Scientist: The target is the cell shape determination protein CcmA from Alphaproteobacteria: MFSRDSDKKERSYTSSSVIGTEMQINGNIKCQGHLVLKGKVKGNIECENLNISSEGNLRGNIKSHQSVIGGNFEGDVFSESLAIESSANIKGNLYYNSLEAEPGAKLDVQFIMGLEKEKEKEKKVKSSSKNSVKASKAKGTNG

The starting nanobody, numbered sequentially like the target, is: EVQLVESGGGVVQPGGSLRLSCVASRILDDSSIMAWYRQTPGNQRDWLATIVSERMIFYADSVKGRFTVSRDNAKNTVYLQMNSLRPEDTALYYCRDHNYGYWGQGTLVTVSS

Folding the sequences together gives this model.
Amino acid sequence: MFSRDSDKKERSYTSSSVIGTEMQINGNIKCQGHLVLKGKVKGNIECENLNISSEGNLRGNIKSHQSVIGGNFEGDVFSESLAIESSANIKGNLYYNSLEAEPGAKLDVQFIMGLEKEKEKEKKVKSSSKNSVKASKAKGTNG
Amino acid sequence: EVQLVESGGGVVQPGGSLRLSCVASRILDDSSIMAWYRQTPGNQRDWLATIVSERMIFYADSVKGRFTVSRDNAKNTVYLQMNSLRPEDTALYYCRDHNYGYWGQGTLVTVSS
Repeated sequence: MFSRDSDKKERSYTSSSVIGTEMQINGNIKCQGHLVLKGKVKGNIECENLNISSEGNLRGNIKSHQSVIGGNFEGDVFSESLAIESSANIKGNLYYNSLEAEPGAKLDVQFIMGLEKEKEKEKKVKSSSKNSVKASKAKGTNG
Repeated sequence: EVQLVESGGGVVQPGGSLRLSCVASRILDDSSIMAWYRQTPGNQRDWLATIVSERMIFYADSVKGRFTVSRDNAKNTVYLQMNSLRPEDTALYYCRDHNYGYWGQGTLVTVSS
């Protein structure tokens, strides 16, 4: 028996795991790739890329490289890159290194930018100015 | 059930330093999200810092540049290095396991001349 895998994979490798609208999960989810949440989850999600669609509902914490939130979310997000779509309804604390937000979202949140973003700015300044003085920042906002 | 035990608090002069430790009763790993808070009498607990990974470390503005959170997963321990301490840093300091919502008992830090 032999099979041809040639017709597939290259484009479908970015395929997502999908939690459909009829699903309700109470528990933690760990996904090494892309997760699309259209249903309900109560628990923590750790994945590479998370998309909460407009009908999705999550209560718990998110840890990801990238999150796109278009649905209902309550909890804390820890993402290097965070995008908030206009349909989002979010309550909690948003921890990110990079943020994009569309107008129209309902947000009851604190915005907390990460140290990694500050390190990247310091590296850029250092490489362009040859700064020999230790960088010390006494700046910030509490969301 | 997770238990967190903070230690390292004490009395220091303004401008001094302390290192707090928080030992967890569970194995800490790449999925662990650990935080430090503090509380003065009659007030809510104030968030100070959260460590998620080496690339995701977050600080409240009031302590940024003065406090450093770190962890050693092999020892199930989270640290808070506090430098340039001020009288307003006087508080009961708590460790929190964000994954499960557990709190430690706290360790007292007093900064006074």

Colleague: None of these binders has been made or tested, so all structures and binding effects are predictions.

Scientist: The first trial is I33M/R55K. The binder's I33, in CDR1, rests against target F78, while R55, in CDR2, only grazes target E80 and N97. What happens?

Colleague: Computed binding goes down sharply, and no reliable bound structure emerges. The branched isoleucine may fit against F78 better than a longer, flexible methionine, but either change could be responsible.

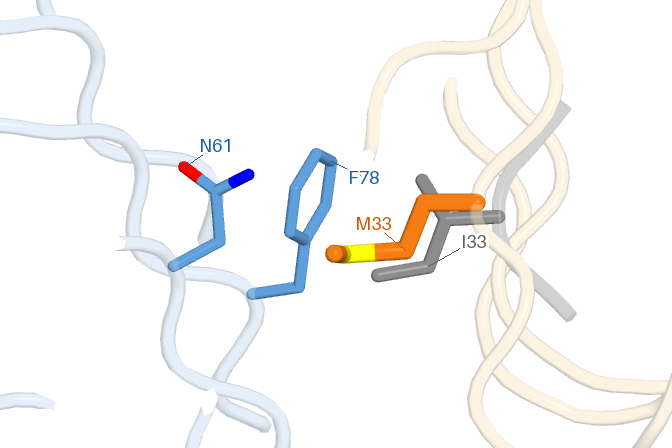
I33M beside target N61 and F78, with the old side chain gray, the new one orange and target residues blue. Dashes in these pictures mark polar contacts in a single prediction; only those that persist from model to model count as bonds in the text.

Scientist: Back on the starting design, what about I33Y/H98L? Both original residues touch target F78, and H98, in CDR3, also lies against target D76 and hydrogen-bonds to it.

Colleague: The pair is predicted to weaken binding greatly, leaving the binder's placement uncertain. A leucine side chain cannot form that hydrogen bond, and tyrosine may crowd the space beside F78.

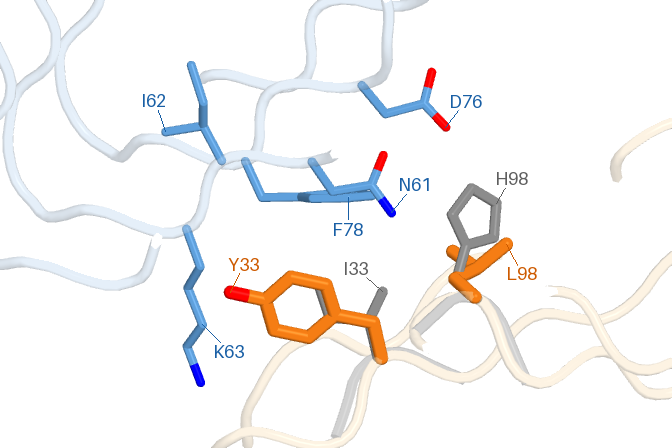
I33Y/H98L laid onto the earlier pose, with target N61, I62, K63, D76 and F78.

Scientist: S31D/I33K replaces a serine that hydrogen-bonds to target E46, along with the isoleucine on target F78. How does it fare?

Colleague: It underperforms badly in silico, with no dependable complex to inspect. Aspartate could repel E46, and lysine would bring a charge to a nonpolar contact.

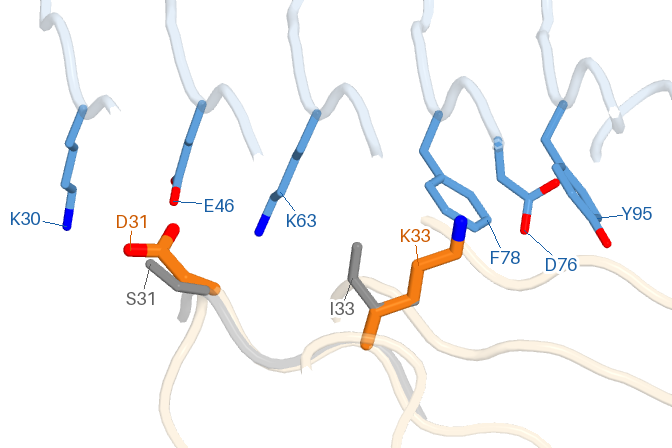
S31D/I33K overlaid on the earlier pose, near target K30, E46, K63, D76 and F78.

Scientist: And S31F/I57P? S31 has its bond to target E46, and I57, in CDR2, just brushes target G114 and L115.

Colleague: The modelled interaction gets much weaker, and its geometry is unclear. Phenylalanine lacks the serine's hydroxyl, while proline removes a backbone hydrogen-bond donor and might distort CDR2.

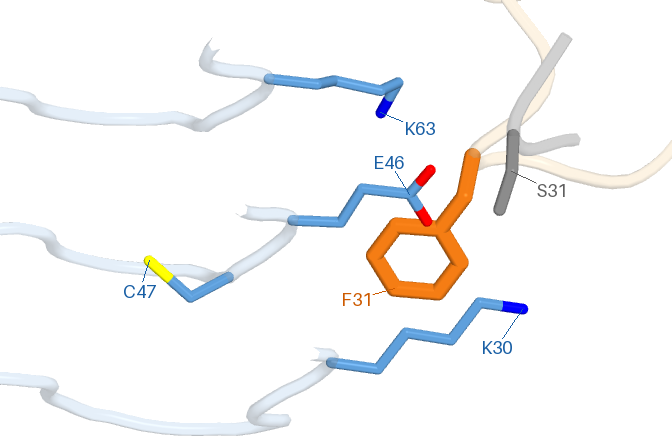
S31F with target K30, E46, C47 and K63.

Scientist: M56S/F58W changes CDR2, where M56 lies against target S79 and E80, and F58 against target Y95, Y96 and G114. What is predicted?

Colleague: A large drop in computed binding, without a trustworthy arrangement of the chains. Serine may give up the methionine's packing, or the larger tryptophan may sit awkwardly in the phenylalanine's place.

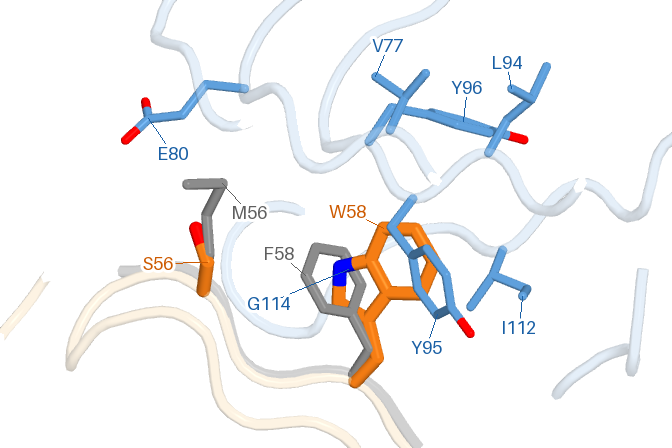
M56S/F58W laid onto the earlier pose, with target E80, Y95, Y96, I112 and G114.

Scientist: What does R55D/M56R do? R55 lightly touches target E80 and N97, and M56 meets target S79 and E80.

Colleague: It is expected to reduce affinity severely. No convincing complex forms in the prediction, so nothing shows the new arginine pairing with E80. The new aspartate might instead repel that glutamate.

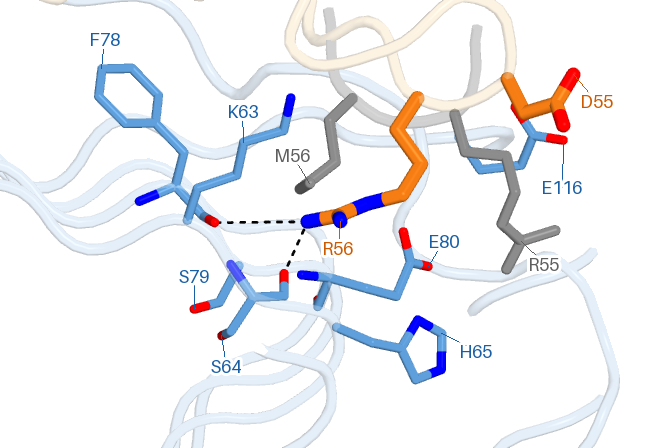
R55D/M56R among target K63, H65, F78, S79 and E80.

Scientist: How about T50R/F58N? T50, in CDR2, sits on target F78, and F58 contacts target Y95, Y96 and G114.

Colleague: Computed binding falls steeply, and the binder has no well-defined position. Arginine may be too long and charged for the spot on F78, while asparagine offers little of phenylalanine's nonpolar surface.

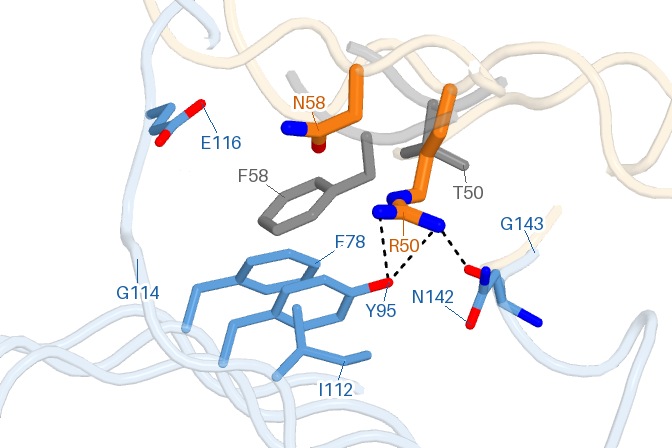
T50R/F58N with target F78, Y95, I112 and G114.

Scientist: Next is M56W/Y100D. M56 leans on target S79 and E80, while Y100, in CDR3, has no consistent partner.

Colleague: This trial falls far below the starting design in silico. The new contacts cannot be read reliably, so the cause is open, though tryptophan's bulk is one candidate.

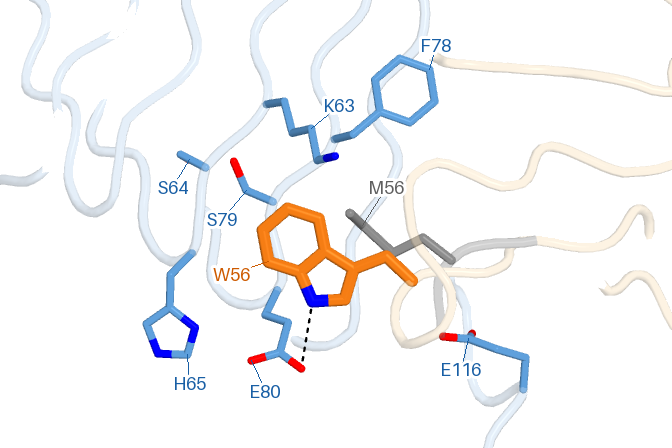
M56W near target K63, H65, F78, S79 and E80.

Scientist: And R55Y/H98R? R55 skims target E80 and N97, while H98 bonds to target D76 and touches target F78.

Colleague: Binding is predicted to weaken greatly, with no credible bound arrangement. Arginine could in principle pair with D76, but it may not fit where the compact histidine ring does. The tyrosine's share is unknown.

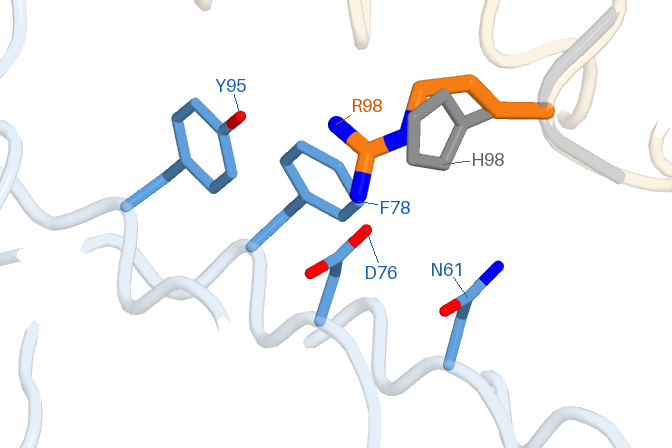
H98R overlaid on the earlier pose, with target N61, D76, F78 and Y95.

Scientist: What about I57V/N99M? I57 has only glancing contact with target G114 and L115, and N99, in CDR3, hydrogen-bonds through its backbone to target N44.

Colleague: The modelled interaction gets much stronger, making this the best design so far. The binder shifts, and V57 forms a backbone-to-backbone hydrogen bond with target L115. M99 makes backbone bonds to target N44 and N61 and nestles against N61, I62 and K63. Binder H98 gains contact with target Y95, while binder S31 loses its bond to target E46. Methionine's long nonpolar chain and the added backbone bonds plausibly outweigh that loss, though neither change can be credited alone.

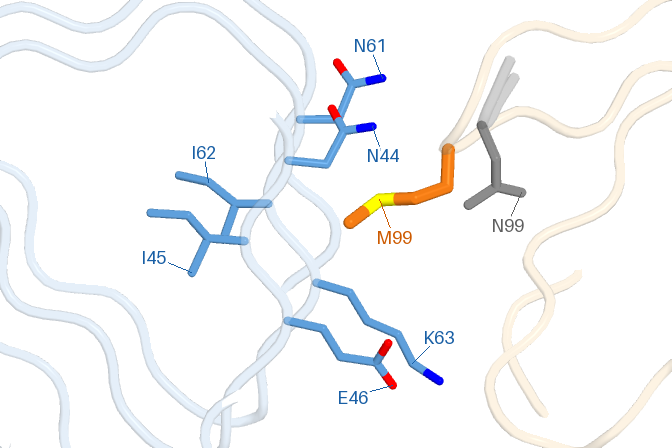
N99M with target N44, I45, E46, N61, I62 and K63.

Scientist: With I57V/N99M carried forward, what does H98Y do? H98 now touches target F78 and Y95, and hydrogen-bonds to target D76 and, through its backbone, to target N61.

Colleague: It is expected to reduce affinity greatly. Tyrosine still bonds to D76 and touches F78, but the Y95 contact goes, as do the backbone bonds from binder positions 98 and 99 to N61. The binder shifts, its R55 gaining a salt bridge with target E80 and its D61 escaping the like charge of target E118, yet this does not compensate. The larger ring probably pushes CDR3 out of place.

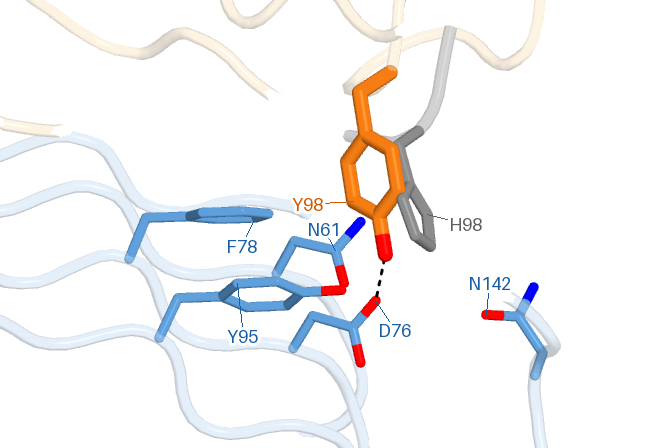
H98Y with target N61, D76, F78 and Y95.

Scientist: Y59M changes a CDR2 tyrosine that rests on target L115. How does it compare?

Colleague: It outperforms the best design so far in silico and is kept. M59 rests on the same leucine, so the contacts don't explain the gain. A flexible nonpolar chain may simply fit around L115 more easily.

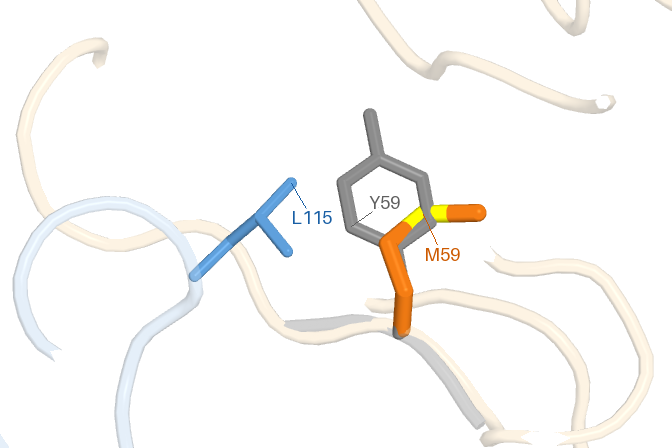
Y59M beside target L115.

Scientist: On that design, what about M99D? M99 lies along target N61, I62 and K63, with backbone bonds to target N44 and N61.

Colleague: Computed binding goes down a long way. Aspartate loses those contacts and merely grazes N44. Binder H98 trades packing on target Y95 for D76, and a salt bridge from binder R55 to target E80 does not make up the difference. This single change suggests that the site favors a long nonpolar side chain, whose packing may also hold the backbone in bonding position.

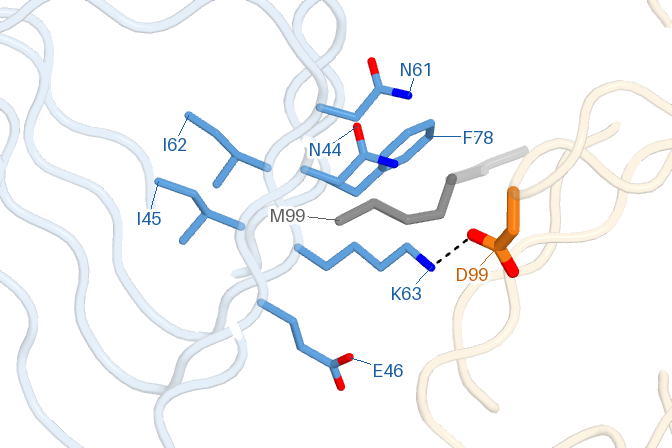
M99D with target N44, E46, N61, I62, K63 and F78.

Scientist: And F58W/Y100W? F58 now contacts target Y95, Y96, I112, M113 and G114, and Y100 sits against target N44.

Colleague: The modelled interaction gets far weaker. W58 reaches target F78 and bonds to the backbone of I112, but leaves Y96 and M113, while W100 only brushes target N28. Binder R55 loses a backbone bond to target N97, and binder M56 and M99 lose contact with target E80 and I62, respectively. The larger rings may unsettle their neighbors.

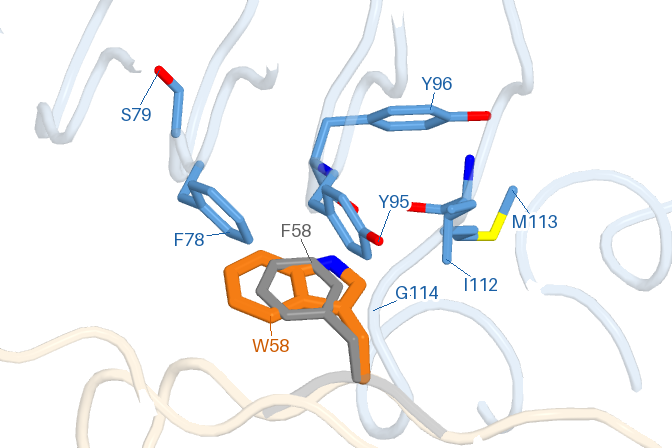
F58W, with the old binder laid onto the new pose, near target F78, Y95, Y96, I112, M113 and G114.

Scientist: F58W/H98V replaces that same phenylalanine and the histidine lying against target F78 and Y95. What follows?

Colleague: It underperforms by a wide margin in silico, although W58 bonds to the backbones of target Y96 and I112. V98 touches only F78, and binder V52 loses contact with that ring. Binder M99 loses its bond to target N61 and its packing on target I62. The new hydrogen bonds apparently cannot repay a poorer fit elsewhere.

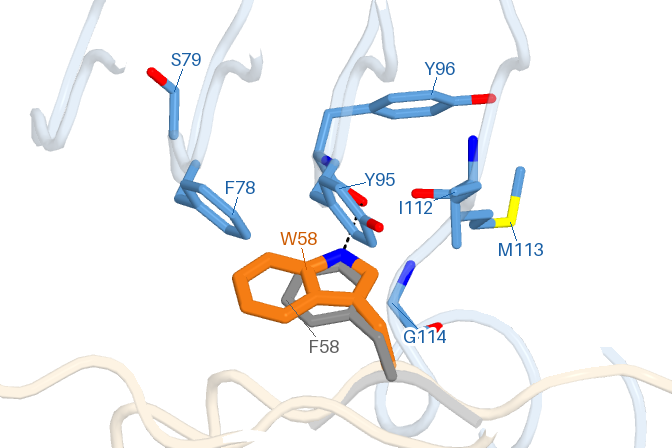
F58W among target F78, Y95, Y96, I112, M113 and G114.

Scientist: What of T50V/F58L? T50 touches target F78, and F58 spans target Y95, Y96 and I112 through G114.

Colleague: The pair is predicted to weaken binding sharply, and the complex becomes uncertain. Leucine may be a poor substitute for a flat aromatic ring, or the threonine's hydroxyl may matter, since valine is similar in size.

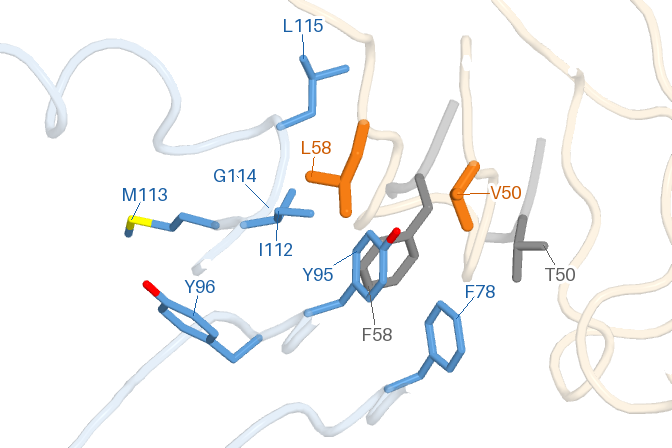
T50V/F58L with target F78, Y95, Y96 and I112 through L115.

Scientist: How does I33V/R55Q fare? I33 sits against target K63 and F78, and the backbone of R55 bonds to target N97.

Colleague: It is expected to enhance affinity and becomes the best design so far. V33 and Q55 keep those contacts, and binder H98 gains a backbone bond to target N61. The smaller valine might let CDR3 settle closer, but removing the arginine's charge could also contribute.

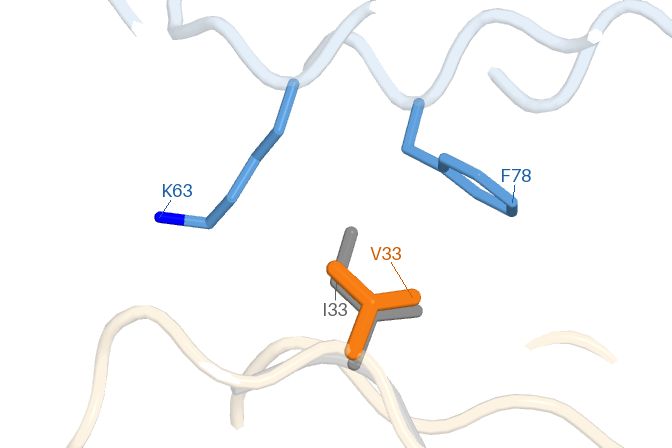
I33V beside target K63 and F78.

Scientist: From there, what about V33H/F58I? V33 contacts target K63 and F78, and F58 still covers target Y95, Y96 and I112 through G114.

Colleague: Computed binding drops heavily, with no reliable placement of the binder. Histidine may be too large or polar beside F78, and branched isoleucine may not cover the surface that phenylalanine does.

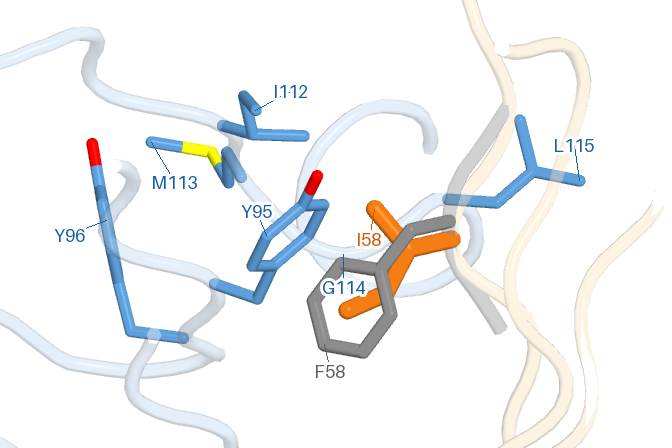
F58I overlaid on the earlier pose, with target Y95, Y96 and I112 through L115.

Scientist: Which design is best overall?

Colleague: The one carrying I33V/R55Q/I57V/Y59M/N99M, which far outperforms the start in silico and has a confidently predicted interface. Its sequence is: EVQLVESGGGVVQPGGSLRLSCVASRILDDSSVMAWYRQTPGNQRDWLATIVSEQMVFMADSVKGRFTVSRDNAKNTVYLQMNSLRPEDTALYYCRDHMYGYWGQGTLVTVSS

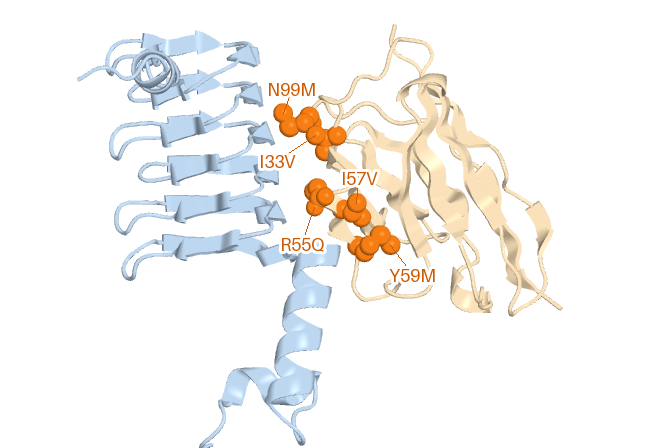
The whole final complex, with the target pale blue, the binder pale orange and the side chains that differ from the start as orange spheres.

Scientist: So what does this target want from a binder?

Colleague: The predictions favor close packing around target F78, supplied by binder V33, T50, M56, H98 and M99. Position 33 seems to suit a small, branched, nonpolar side chain. At 98, histidine combines a hydrogen bond to target D76 with a compact ring, and even tyrosine, which keeps that bond, does much worse. At 99, methionine is favored, lying along target N61, I62 and K63 while its backbone bonds to target N44 and N61.

On the neighboring patch, the predictions favor phenylalanine at binder position 58, against target Y95, Y96 and I112 through G114, supported by framework W47. Nonpolar V57 and M59 meet target L115, with V57 adding a backbone bond, and framework K64 forms a salt bridge with target E118.

They argue against aspartate at binder position 99 and replacing H98. Less firmly, because those changes come only in pairs, they disfavor bulky or charged residues at 33 and replacing T50, M56 or F58. An extra hydrogen bond or salt bridge is not expected to help if it comes at the cost of CDR3's packing and backbone bonds.